Interviewer: The binder covers a stretch of helix and loops on the hydrogenase maturation protease of Sulfobacillus thermosulfidooxidans, where hydrophobic side chains lie among polar and acidic ones.

The target sequence is: MDSTILVAGIGNIFLGDDGFGVEVIRRLSARSLPVSMMVFQDFGIRSVDLVYALHTPWKAVILVDAYAHGETPGHLQVLHITPDDIPTSAPVMDGHSLNPLIVLSMAKQQARTLPPVYLVGCQPLTFGPEEGSMELSAPVEAAIEQACDLVINLGYQLAQNE

The starting design, a 78-residue minibinder, is: SSLSEEDKKEIERLKKVIKALKSFIELVVELGEKFEKFLKENGFPEEWFEVADSLYGDFYERYVRQLELNQKRLKELQ

Backbone model:
Amino acid sequence: MDSTILVAGIGNIFLGDDGFGVEVIRRLSARSLPVSMMVFQDFGIRSVDLVYALHTPWKAVILVDAYAHGETPGHLQVLHITPDDIPTSAPVMDGHSLNPLIVLSMAKQQARTLPPVYLVGCQPLTFGPEEGSMELSAPVEAAIEQACDLVINLGYQLAQNE
Amino acid sequence: SSLSEEDKKEIERLKKVIKALKSFIELVVELGEKFEKFLKENGFPEEWFEVADSLYGDFYERYVRQLELNQKRLKELQ
Repeated sequence: MDSTILVAGIGNIFLGDDGFGVEVIRRLSARSLPVSMMVFQDFGIRSVDLVYALHTPWKAVILVDAYAHGETPGHLQVLHITPDDIPTSAPVMDGHSLNPLIVLSMAKQQARTLPPVYLVGCQPLTFGPEEGSMELSAPVEAAIEQACDLVINLGYQLAQNE
Repeated sequence: SSLSEEDKKEIERLKKVIKALKSFIELVVELGEKFEKFLKENGFPEEWFEVADSLYGDFYERYVRQLELNQKRLKELQ
């Protein structure tokens, strides 16, 4: 595990673009990649399962999630989340989606150290209508293949780090 | 009276979504219980239990509402 990268998909598949991370994992898992150094796992909204997964000493963790960062819909951003970025107290909830900082805060409180954590975020357009949607918006759907390539390249780079 | 092909496709879509939503609501209940058990067993402060309620309680209410809206739409087509 200390030579293995965890790639964790997060999101709610019934809330439109919030399904981005889960769809990236689905596509990565379907690729015939010759990679024993990366594990692709769909966590969805299973916050506690992700906390327990973070107890394994991964070489690094890549979280894949819909993440609003003030860009055009479908824009991809990579963030390195350092321990100082992770709050030590319960965050204020907006009640709409699973925030990865909730998971990271819980894991930090239980663990003395976390593996290096990166976020691959996609700017959402919509979380769907009131009756729900299992479909990604056009710009987010168009970003999926680029997101997969970004995750794979990032994973290779992290696996080779000392 | 006979249903249009468009209505038949929408009925089949709605039945699939309703089935998936029912399973997902059951999962949300289980995850909420798991979250509260985790907080209790690991001695998290009281404020974290409010996080549990806001997260999975709000998820539960949202998906019940989605289910109701899809069930209402299905009933209107039948």

How do they meet?

Designer: Two binder helices and their connecting loop rest against that surface. All structures and outcomes here are computed, with no measured affinities behind them.

Interviewer: What does E47V do in the binder's second helix?

Designer: Predicted binding is greatly reduced. Glu47 lies against the target's Ala90 and hydrogen-bonds to its backbone, which valine's side chain cannot do. That may matter, but this candidate cannot be placed reliably on the target.

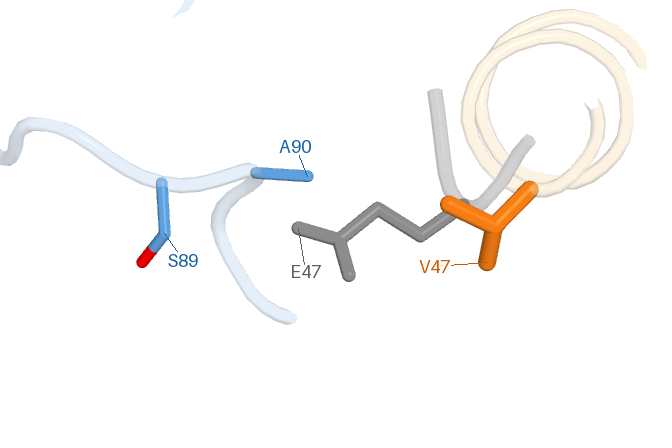
E47V overlaid on the earlier pose near target Ser89 and Ala90, with the old side chain gray, the new orange and target residues blue. Each close-up shows one of several predicted models, with close polar atoms joined by dashes; the text counts only contacts that most of the models share.

Interviewer: And K34I with S54R, one on each helix?

Designer: Predicted binding is essentially unchanged, so the starting design stays. Ile34 keeps Lys34's contact with target Val48 but loses the salt bridge to Asp49, while Arg54, like serine, touches target Met93. The bridge seems dispensable, unless arginine compensates.

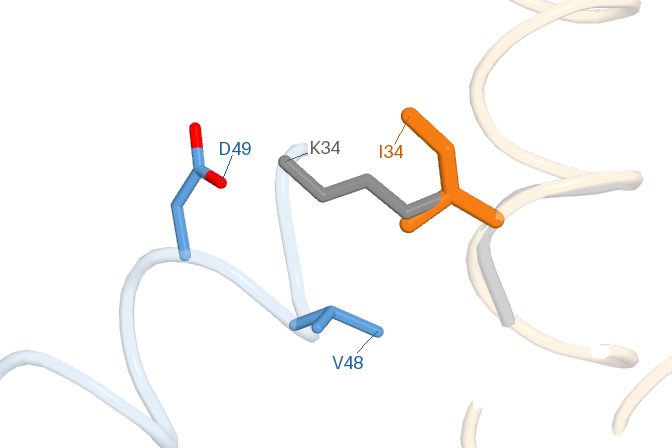
K34I beside target Val48 and Asp49.

Interviewer: How about Y56M and D58E in the second helix?

Designer: The modelled interaction gets much weaker. Tyr56 hydrogen-bonds to the target's Ser47 and to the backbone of Ile45 and Ser47. Methionine, lacking a hydroxyl, finds no lasting contact, and Glu58 only grazes target Met93 and Gly95. I suspect the lost bonds, though neither substitution is isolated.

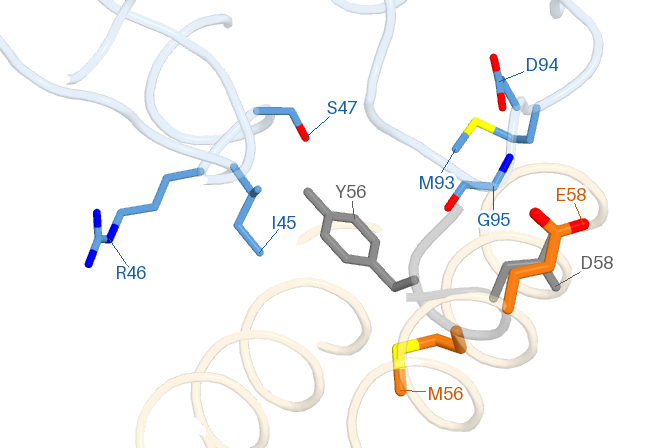
Y56M and D58E with target Ile45, Ser47, Met93 and Gly95.

Interviewer: What about N70D, farther along that helix?

Designer: It is far inferior by the score. Asn70 hydrogen-bonds to the backbone of target Glu131, whereas aspartate holds no stable contact, and the binder shifts. Plausibly, this acidic loop suits an amide donor better than another negative charge.

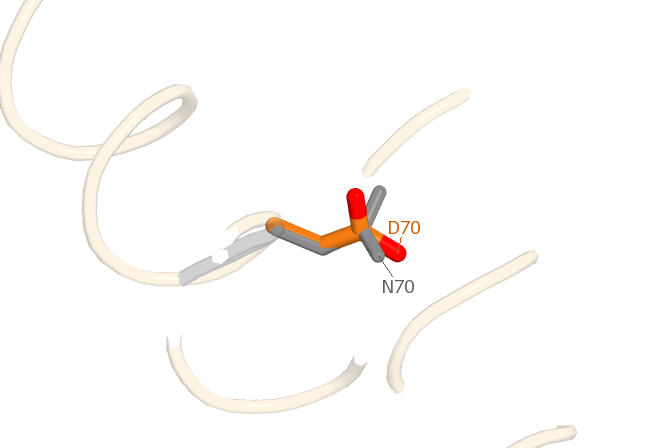
N70D, with the old binder overlaid on the new pose.

Interviewer: What happens with F38V and E47L together?

Designer: They are predicted to be very harmful. Phe38, on the first helix, nestles among target Val48, Val51, Tyr52, Met106 and Gln110. Valine is much smaller, and leucine cannot reproduce Glu47's hydrogen bond. Either could contribute, but the new placement is too uncertain to tell.

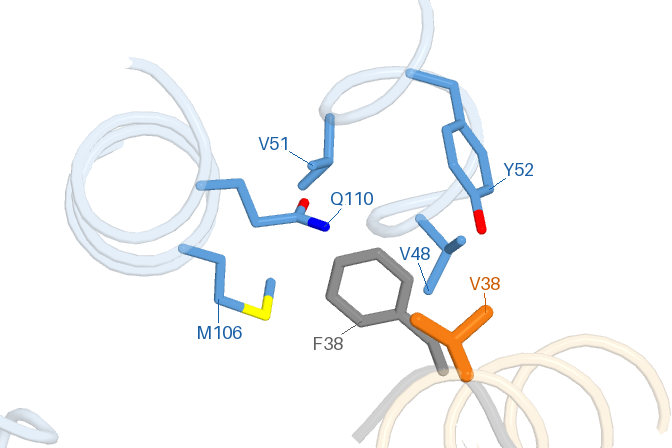
F38V overlaid on the earlier pose among target Val48, Val51, Tyr52, Met106 and Gln110.

Interviewer: And F38M with L69R?

Designer: Predicted binding is sharply reduced. Met38 reaches target Val48 and Tyr52 but misses Val51, Met106 and Gln110. On the second helix, Arg69 forms a salt bridge with target Glu130, which leucine simply rests against. That bridge apparently cannot offset a poorly filled hydrophobic patch, though arginine may carry its own cost.

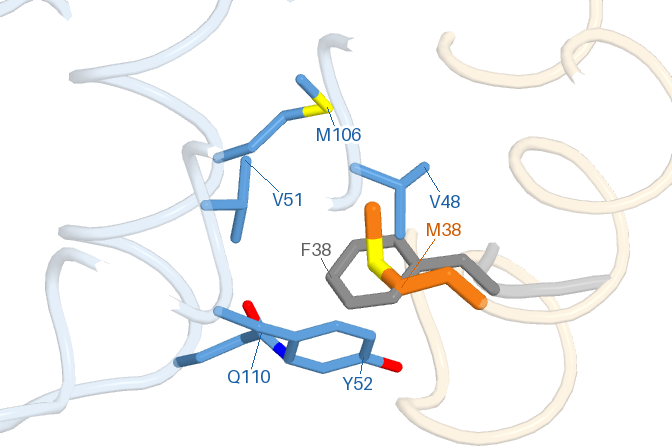
F38M with target Val48, Val51, Tyr52, Met106 and Gln110.

Interviewer: How do L31F and F38V fare in the first helix?

Designer: That candidate is far inferior by the score. Leu31 touches target Ile45 and Arg46, but Phe31 keeps only Arg46. Val38 retains just target Val48 and Tyr52, as methionine does. Extra bulk at one position does not appear to replace a ring lost at another.

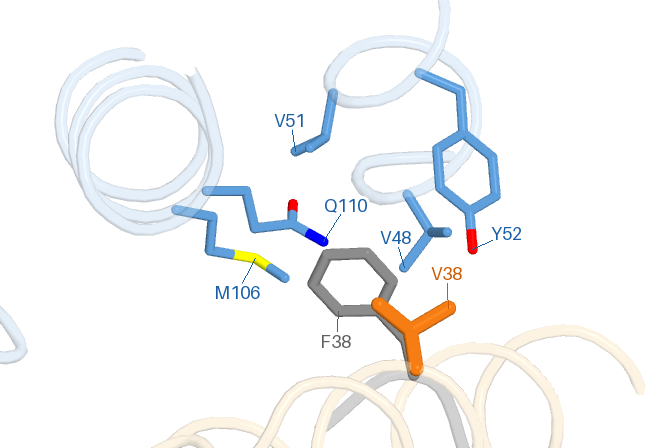
F38V facing target Val48, Val51, Tyr52, Met106 and Gln110.

Interviewer: What does R62H do alone?

Designer: It makes the modelled interaction much weaker. From the second helix, Arg62 lies against target Leu15 and hydrogen-bonds to the backbone of Gly95. Histidine is shorter and mostly neutral, so reach or charge may be missing, though no dependable pose shows which.

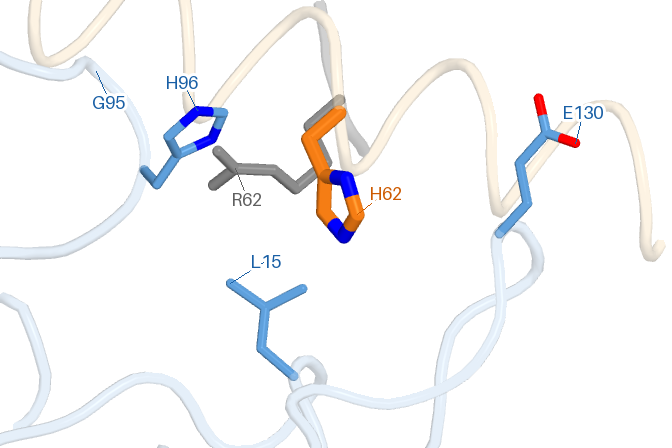
R62H overlaid on the earlier pose near target Leu15, Gly95, His96 and Glu130.

Interviewer: And Y56E combined with R62S?

Designer: The pair is predicted to be strongly harmful. Neither new side chain keeps hold of the target, so the hydrogen bonds of Tyr56 and Arg62 disappear. Binder Ser54 and Leu55 also lose touch with target Met93 and Leu98, respectively, suggesting a wider loosening along the helix.

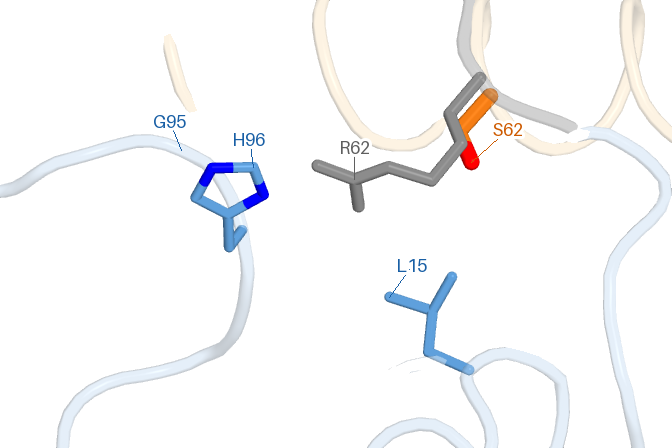
R62S near target Leu15, Gly95 and His96.

Interviewer: What comes of W48R with D58Y?

Designer: A large reduction in predicted binding. Trp48, early in the second helix, spans the target's Ser89, Ala90 and Pro91 in a loop and Ser105 and Met106 in a helix. Binder Asp58 has no regular partner, so losing the broad ring is the likelier cause, but the candidate's placement is unreliable.

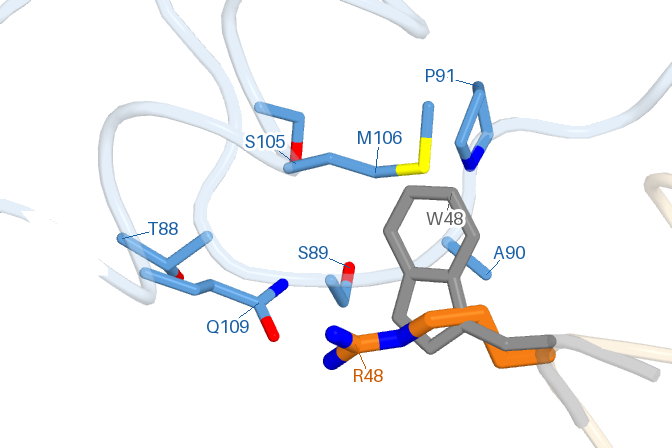
W48R overlaid on the earlier pose by target Ser89, Ala90, Pro91, Ser105 and Met106.

Interviewer: How about W48E and Y56F?

Designer: The modelled interaction gets far weaker. Glutamate puts a charge where Trp48 offers a largely nonpolar face, and phenylalanine keeps Tyr56's ring without its hydrogen-bonding hydroxyl. No trustworthy pose emerges, and the two effects cannot be separated.

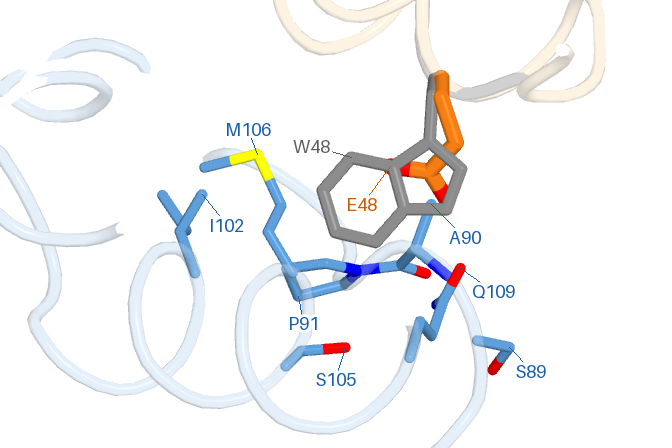
W48E overlaid on the earlier pose near target Pro91, Ile102, Ser105 and Met106.

Interviewer: What does A20K do in the first helix?

Designer: Predicted binding is improved, making this the best design so far. Ala20 touches target Phe14, while lysine keeps that contact and also reaches Met134. Its long hydrocarbon stem probably supplies the extra packing, since no salt bridge appears. Nearby, binder Phe24 trades target Ile45 for Ile13.

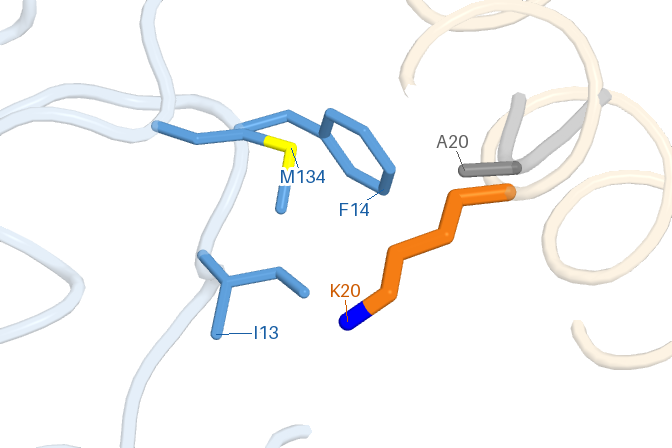
A20K beside target Ile13, Phe14 and Met134.

Interviewer: With Lys20 carried forward, what about N42Y and Y56L?

Designer: That is far inferior by the score. Asn42, ending the first helix, hydrogen-bonds to target Gln110, and tyrosine may be too bulky there. Leucine cannot make Tyr56's hydrogen bonds. Both explanations are tentative because the binder finds no convincing position.

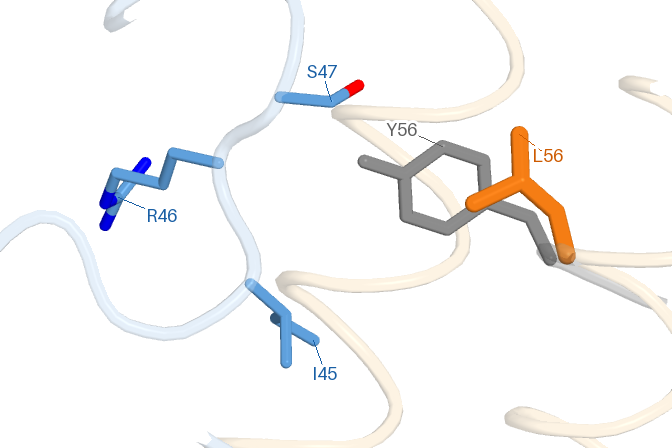
Y56L overlaid on the earlier pose beside target Ile45, Arg46 and Ser47.

Interviewer: And F35N with Y63W, one on each helix?

Designer: Predicted binding is heavily reduced. Phe35 contacts target Val48 and Met106, whereas asparagine keeps Val48, loses Met106 and hydrogen-bonds to Ser47. Trp63 still touches target Asn12 and Phe14 and adds Ile45, but lacks Tyr63's hydrogen bond to Asn12. The new contacts seem a poor exchange for the old.

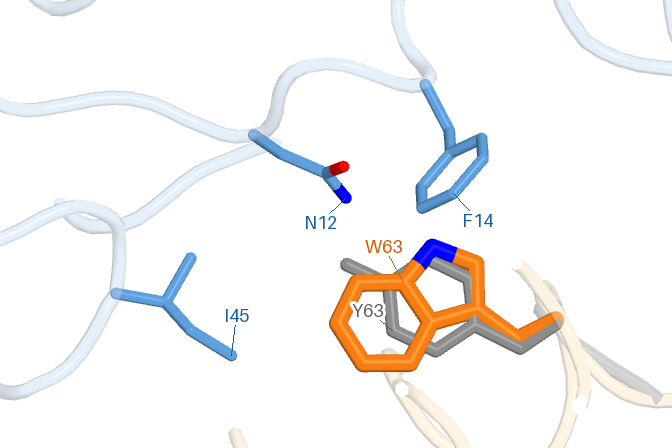
Y63W with target Asn12, Phe14 and Ile45.

Interviewer: What happens with F24G and S54E?

Designer: The modelled interaction gets stronger, and both join Lys20 in the best design so far. Gly24 gives up the first-helix ring's contacts with target Ile13 and Phe14, while Glu54 touches target Met93 as serine does. Binder Val51 gains packing against target Ile102, and binder Arg65 against target Glu130. The binder may settle differently, but the local contacts do not explain the gain, and neither substitution can take sole credit.

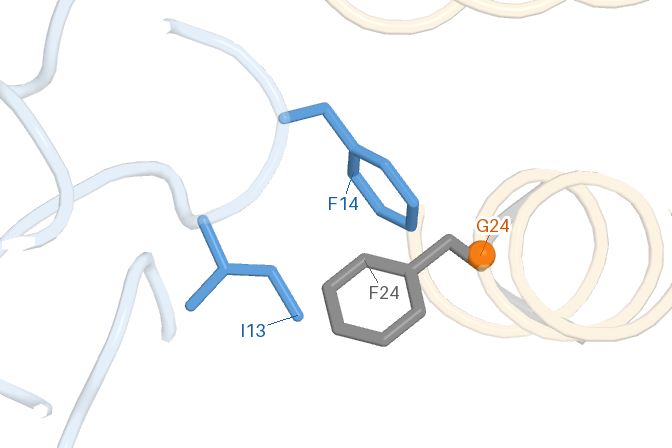
F24G beside target Ile13 and Phe14.

Interviewer: On that background, how do L31I and L69R fare?

Designer: They are predicted to be very harmful. Ile31 still meets target Ile45 and Arg46, and Arg69 meets target Glu130 and Glu131, here without a salt bridge. Elsewhere, binder Phe44 loses target Gln110, binder Val51 loses target Ile102, and Tyr56 loses its bond to the target's Ser47 backbone. Altered shape may disturb the wider fit.

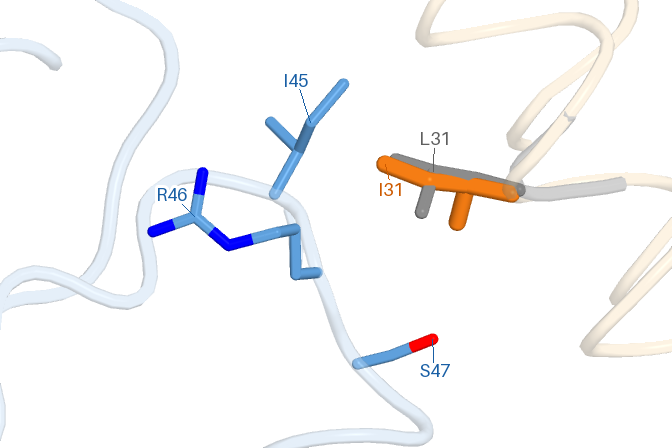
L31I near target Ile45, Arg46 and Ser47.

Interviewer: Which design is best overall?

Designer: The one carrying A20K, F24G and S54E. It is far superior to the start by the score, and its interface is predicted with confidence.

Its sequence is: SSLSEEDKKEIERLKKVIKKLKSGIELVVELGEKFEKFLKENGFPEEWFEVADELYGDFYERYVRQLELNQKRLKELQ

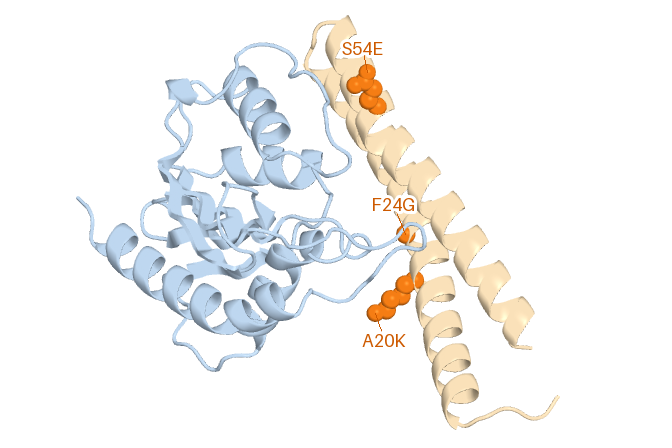
The final complex, with the target pale blue, the binder pale orange and the A20K, F24G and S54E sites as orange spheres.

Interviewer: So what does this target want from a binder?

Designer: The predictions favor large aromatics around target Met106: binder Phe35 and Phe38 toward target Val48, and binder Trp48 toward target Pro91. They also favor hydrogen bonds into the target's loops, from binder Tyr56 to Ile45 and Ser47, from Tyr63 to Asn12, and from Asn70 to Glu131. Much of this is inferred from paired substitutions. Single substitutions support keeping Glu47, Arg62 and Asn70, although the first two only pack in the final model, and placing a long side chain, lysine, at binder position 20 against target Phe14 and Met134.

Binder positions 24, 34 and 54 look more permissive. The predictions argue against shrinking Phe38, putting a charge in place of Trp48 or Asn70, or removing Tyr56's hydroxyl, and leucine remains the safer choice at positions 31 and 69.